# Side-chain swaps in an antibody Fv against Cse60

The target is sporulation protein Cse60, from Bacillales.

Target sequence: MIQVKEFVDADNSYAENKANEFLAGLREEQVVNICYGSVVKSSRDGAEHQRSSILVVYKTNEGQ

Starting Fv, numbered sequentially along each chain: VH: QVQLQQSGPRLVRPSQTLSLTCAISGDSVSRTGNAWSWIRQSPSRGLEWLGRTFYKSHWVNEYAVSVKSRITVNPDTSRNQFTLQLNSVTPEDTALYYCARMDFLELPGAFDYWGQGTLVTVSS VL: QSALTQPASVSGSPGQSITISCTGTSSVDQGYDIVTWYQQHPDKAPKVLLYYDDKRYSGVSSRFSGSKSGNTASLTISGLQAEDQADYHCSSLASPARYVFGGGTKLTVL

All structures and binding changes described here are computed predictions, not measurements.

## Heavy T32E

The predicted effect of heavy T32E on affinity is detrimental. In CDR-H1, threonine rests against target R27. Glutamate might seem a natural partner for that arginine, but the variant cannot be placed reliably, so contacts do not explain the loss. The starting design remains the template, the best design so far.

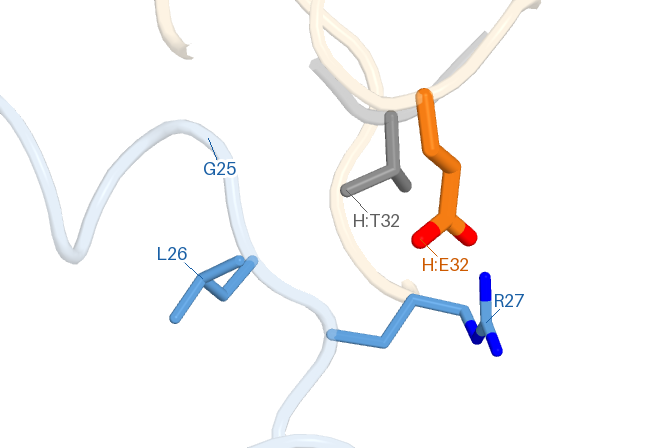
Heavy T32E, with the old side chain gray, the new one orange, and target G25, L26 and R27 blue. Each close-up shows one of several predicted models, with close polar atoms joined by dashes; the description keeps to bonds found in a majority of the models.

## Heavy F104N and light S26Y

Scored against the template, the variant with heavy F104N and light S26Y is predicted to bind worse. Heavy F104 in CDR-H3 covers target E21, A24 and G25, while light S26 in CDR-L1 has no consistent contact. The new binding geometry is uncertain. Small, polar asparagine may cover this helical patch poorly, though either swap could be responsible. Neither is kept.

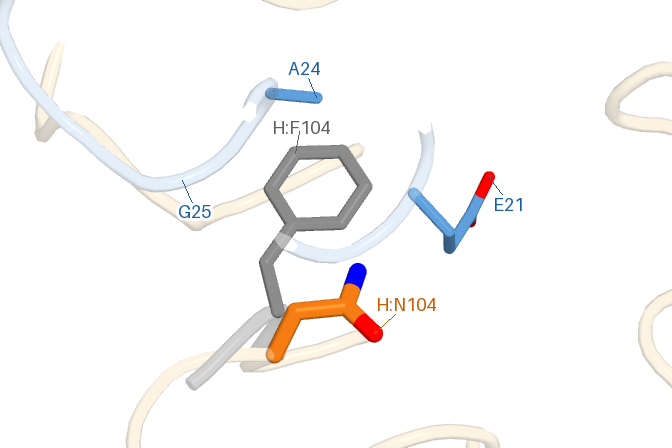
Heavy F104N, overlaid on the template's pose, beside target E21, A24 and G25.

## Heavy F54Y and heavy F104L

Carrying heavy F54Y and F104L, the binder is expected to attach more firmly. Tyrosine in CDR-H2 preserves the contact with target A24, and leucine still covers target E21, A24 and G25. Heavy T32 also gains contact with target L26. Leucine, nonpolar but smaller than phenylalanine, may let the loops settle closer, but the swaps cannot be credited separately. Both enter the template.

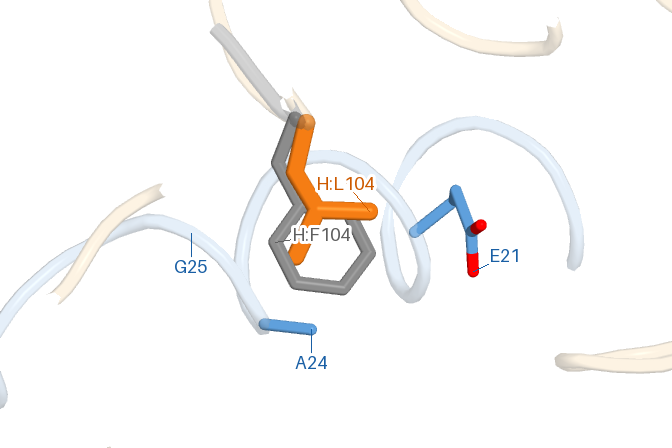
Heavy F104L beside target E21, A24 and G25.

## Heavy K56R

Scoring heavy K56R predicts much poorer binding. This CDR-H2 lysine hydrogen-bonds to the backbone of target L23 and lies against target A24. With arginine, no dependable arrangement emerges. Since both residues are positive, the site probably depends on lysine's slimmer shape or its bonding geometry. Lysine stays.

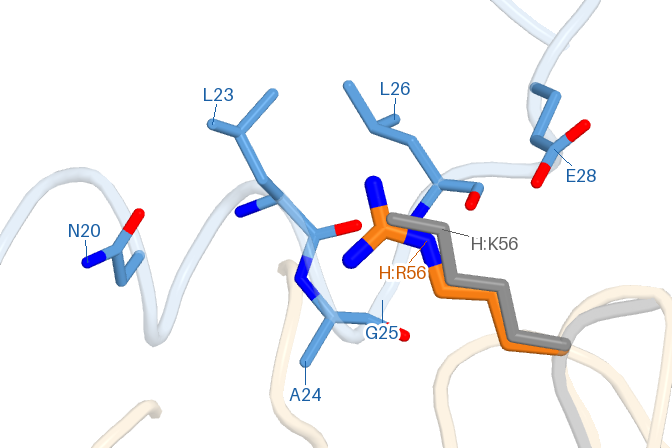
Heavy K56R, overlaid on the template's pose, among target N20, L23, A24, G25, L26 and E28.

## Heavy R52Y and heavy K56M

The modelled effect of heavy R52Y with K56M on affinity is strongly detrimental. In the template's CDR-H2, R52 forms a salt bridge with target E21, and K56 bonds to the backbone of target L23. Tyrosine lacks the charge for the first interaction, and methionine lacks a side-chain donor for the second. Either loss could matter, but the new complex is too uncertain to tell. Both swaps are dropped.

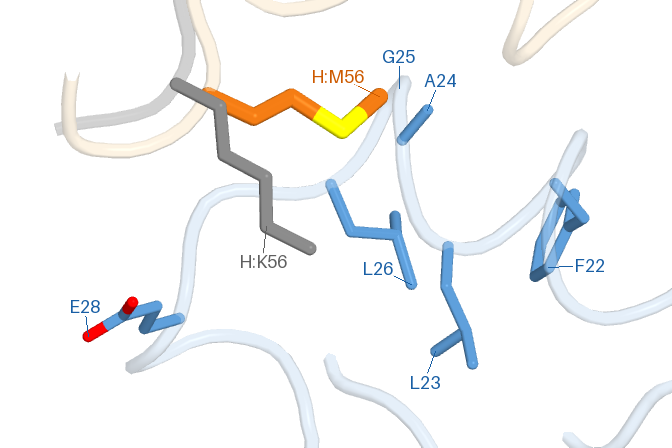
Heavy K56M, superimposed on the template's pose, near target F22 through L26 and E28.

## Heavy T32S and heavy S57D

Compared with the template, the variant with heavy T32S and S57D has better computed binding. Serine keeps the contact with target R27 but gives up target L26. In CDR-H2, S57 only grazes target E28, whereas aspartate lies against target R27 and E28 and hydrogen-bonds to the latter's backbone. These gains may outweigh having two negative side chains close together, although neither swap is tested alone. Both are carried forward.

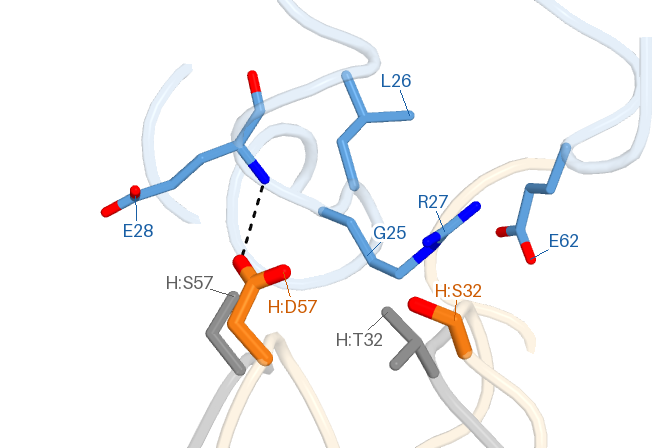
Heavy T32S and S57D with target G25, L26, R27, E28 and E62.

## Heavy D57K and heavy L105F

With heavy D57K and L105F, the binder is predicted to hold far less firmly. Lysine would remove the like-charge pairing with target E28, but puts aspartate's contacts at risk. Heavy L105 in CDR-H3 nestles against target F22, G25 and L26, where a rigid ring may fit badly. Without a trustworthy structure, the cause remains open. The template is unchanged.

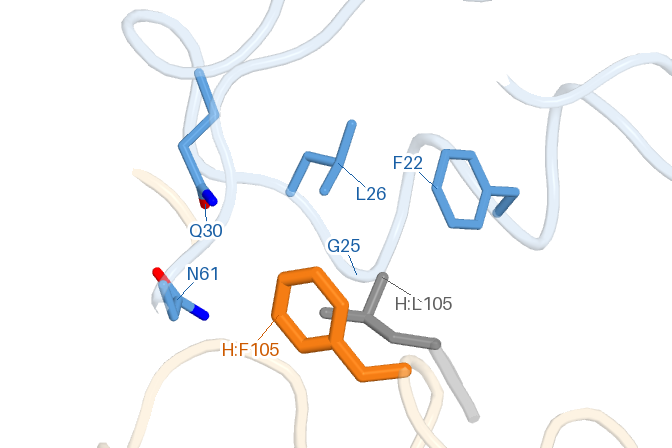
Heavy L105F near target F22, G25, L26, Q30 and N61.

## Heavy L105Y

Modelling heavy L105Y suggests much poorer binding. Tyrosine retains target L26 and reaches target N61, bonding to its backbone, but leaves target F22 and G25. The backbone hydrogen bond between heavy G33 and target G25 disappears, as does heavy D57's contact with target R27. The larger ring appears to disturb the surrounding fit, and a new salt bridge from light D33 to target K18 does not compensate. Leucine stays.

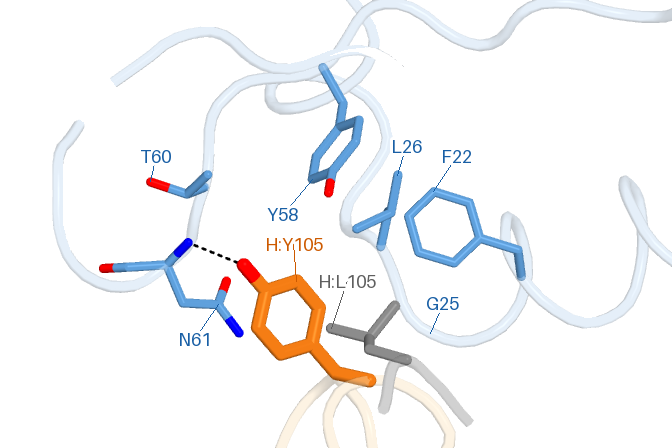
Heavy L105Y among target F22, G25, L26, Y58, T60 and N61.

## Light Y99R

The expected effect of light Y99R on affinity is detrimental. This CDR-L3 tyrosine both touches and hydrogen-bonds to target E21. Arginine, despite its complementary charge, finds no lasting partner. Heavy L104 and light L93 also lose target E21, and light D33 stops resting on target K18. Light I34 gains target E21 and light G70 bonds to target N12, but these seem poor substitutes. The template keeps tyrosine.

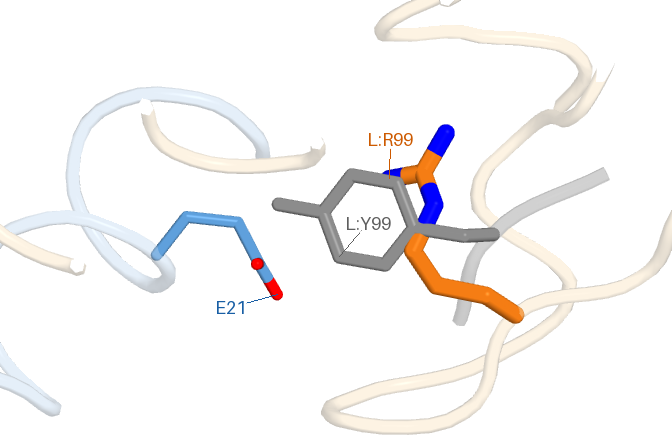
Light Y99R beside target E21.

## Light L93Q

Against the template, the light L93Q variant is judged far worse in predicted binding. Leucine in CDR-L3 lies across target N17 and E21, one helical turn apart. Glutamine only brushes them, and the hydrogen bond from light S95 to target N17 is lost. Even polar residues have carbon stems, which leucine probably covers better. The swap is discarded.

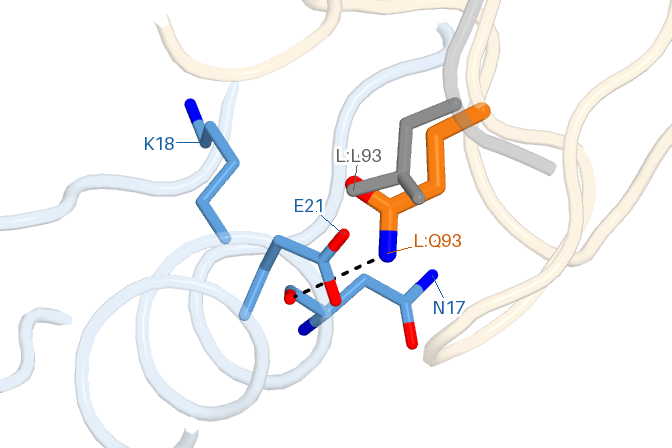
Light L93Q with target N17, K18 and E21.

## Heavy L104Y

Carrying heavy L104Y, the binder is expected to attach much less firmly. Leucine fits against target E21, A24 and G25, whereas the tyrosine variant has no convincing placement. Alanine and glycine allow a close approach to the helix, perhaps leaving room for the original phenylalanine but not for an added hydroxyl. Leucine is retained.

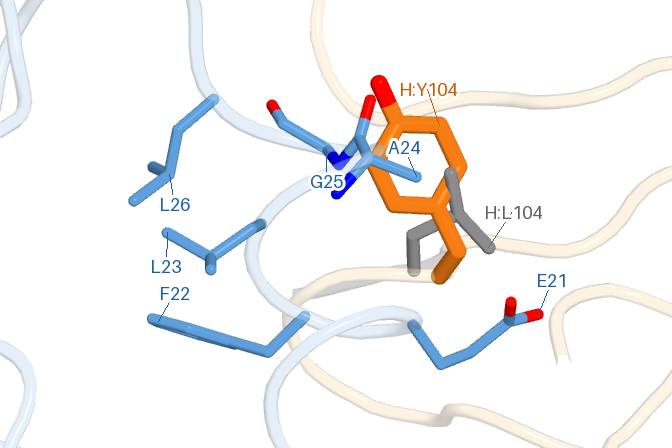
Heavy L104Y, overlaid on the template's pose, along target E21 through L26.

## Heavy L104M and light L93Y

Scoring heavy L104M with light L93Y predicts far poorer binding. Methionine still meets target E21, A24 and G25, and tyrosine still meets target N17 and E21. However, light Y99 no longer rests against target E21. Crowding around that glutamate is plausible, but the contacts hardly explain so large a drop. Neither swap is kept.

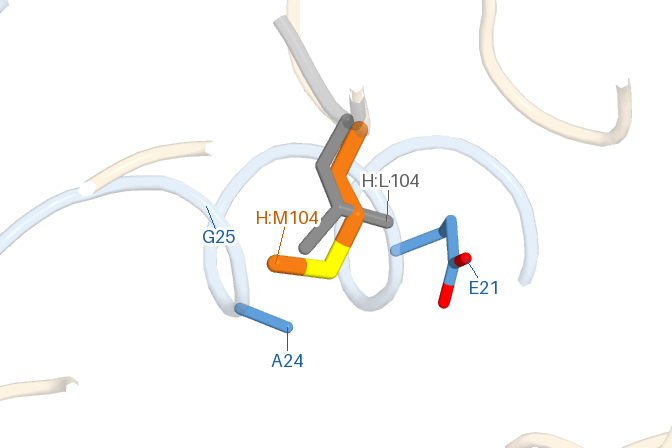
Heavy L104M beside target E21, A24 and G25.

## Heavy L105F and light Y99K

The computed effect of heavy L105F with light Y99K on affinity is severely detrimental. The swaps replace the leucine against target F22, G25 and L26 and the tyrosine bonded to target E21. The new contacts cannot be read with confidence, but the result echoes the separate losses with a ring at heavy 105 and a positive charge at light 99. The template stands.

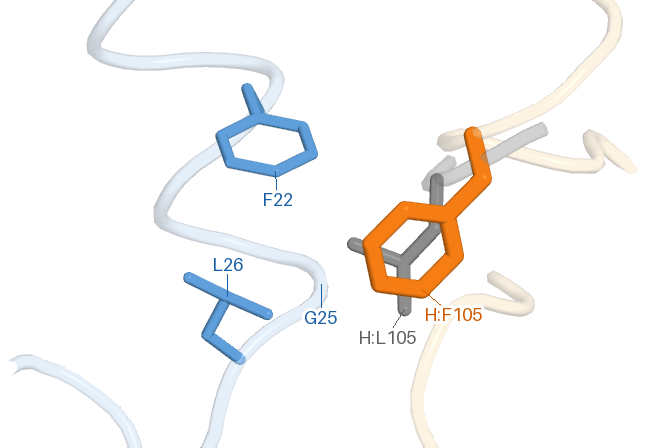
Heavy L105F beside target F22, G25 and L26.

## Light S95G

Set against the template, the light S95G variant is predicted to bind better. Serine in CDR-L3 hydrogen-bonds to target N17, which glycine only skims, and heavy L104 also loses contact with target E21. The contacts therefore do not explain the gain. Glycine's backbone freedom may let the loop adopt a less strained shape. The swap joins the template.

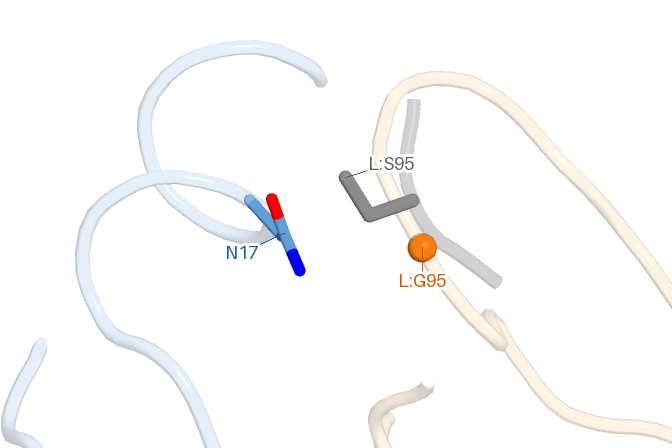
Light S95G beside target N17.

## Heavy K56R and light Q30V

With heavy K56R and light Q30V, the binder is modelled as attaching far less firmly. Heavy K56 now bonds to the backbones of target L23 and L26 while touching target A24. Light Q30 in CDR-L1 scarcely reaches target Y14. The variant's placement is unresolved, but arginine is the likelier cause, given its large cost alone. Both swaps are dropped.

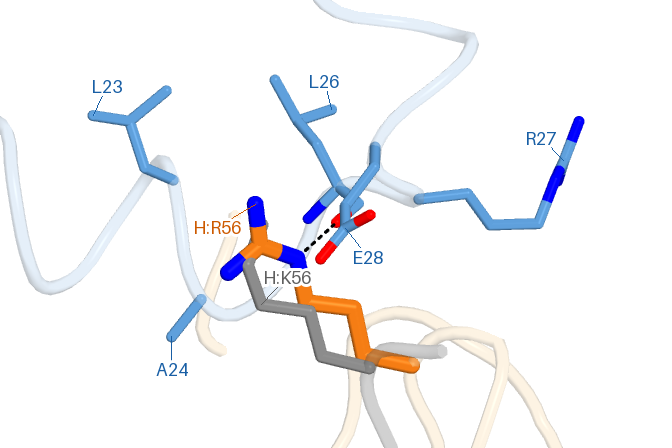
Heavy K56R near target L23, A24, L26, R27 and E28.

## Heavy S32H and heavy K56F

Modelling heavy S32H with K56F suggests much poorer binding. Histidine adds bulk where serine meets target R27, and phenylalanine cannot reproduce lysine's hydrogen bonds to the target backbone. Either could contribute, and no reliable complex is available to separate them. The template is unchanged.

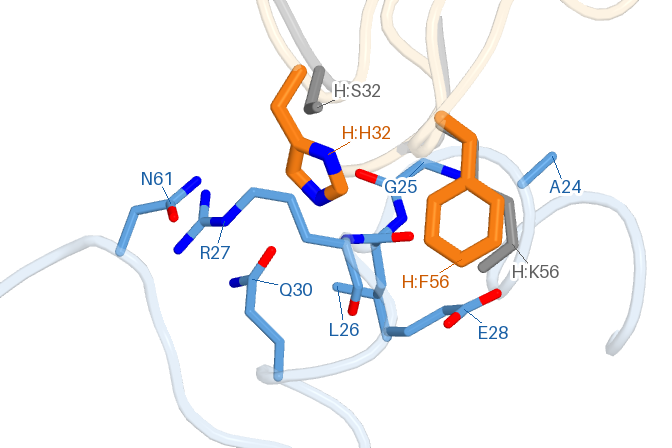
Heavy K56F and S32H, overlaid on the template's pose, near target A24 through E28, Q30 and N61.

## The resulting design

The best design overall carries heavy T32S, F54Y, S57D and F104L with light S95G. Its predicted binding is far better than that of the starting Fv, and its interface is modelled with moderate confidence.

Final sequence: VH: QVQLQQSGPRLVRPSQTLSLTCAISGDSVSRSGNAWSWIRQSPSRGLEWLGRTYYKDHWVNEYAVSVKSRITVNPDTSRNQFTLQLNSVTPEDTALYYCARMDLLELPGAFDYWGQGTLVTVSS VL: QSALTQPASVSGSPGQSITISCTGTSSVDQGYDIVTWYQQHPDKAPKVLLYYDDKRYSGVSSRFSGSKSGNTASLTISGLQAEDQADYHCSSLAGPARYVFGGGTKLTVL

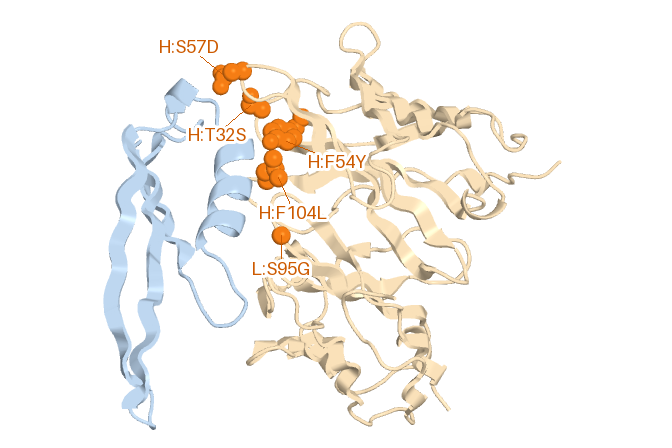
The whole final complex, with the target pale blue, the binder pale orange and side chains that differ from the start as orange spheres.

## What Cse60 wants from a binder

The predictions favor compact, nonpolar side chains along the target's helical stretch from N17 to G25. Leucine suits light 93 against target N17 and E21, heavy 104 against target A24 and G25, and heavy 105 against target F22, G25 and L26.

Around these, they favor precisely placed polar groups: lysine at heavy 56 for the target backbone, and tyrosine at light 99 for target E21. Heavy R52 also pairs with that glutamate, though it is never changed alone. Light D33 pairs with target K18, but its importance is untested.

At the edges, glycine is preferred to serine at light 95, while heavy S32, Y54 and D57 have support only from paired swaps. The predictions argue against tyrosine at heavy 104 or 105, glutamine at light 93, and even the conservative arginine at heavy 56. They also discourage adding a charge merely because its opposite lies nearby, as with glutamate at heavy 32 or arginine at light 99.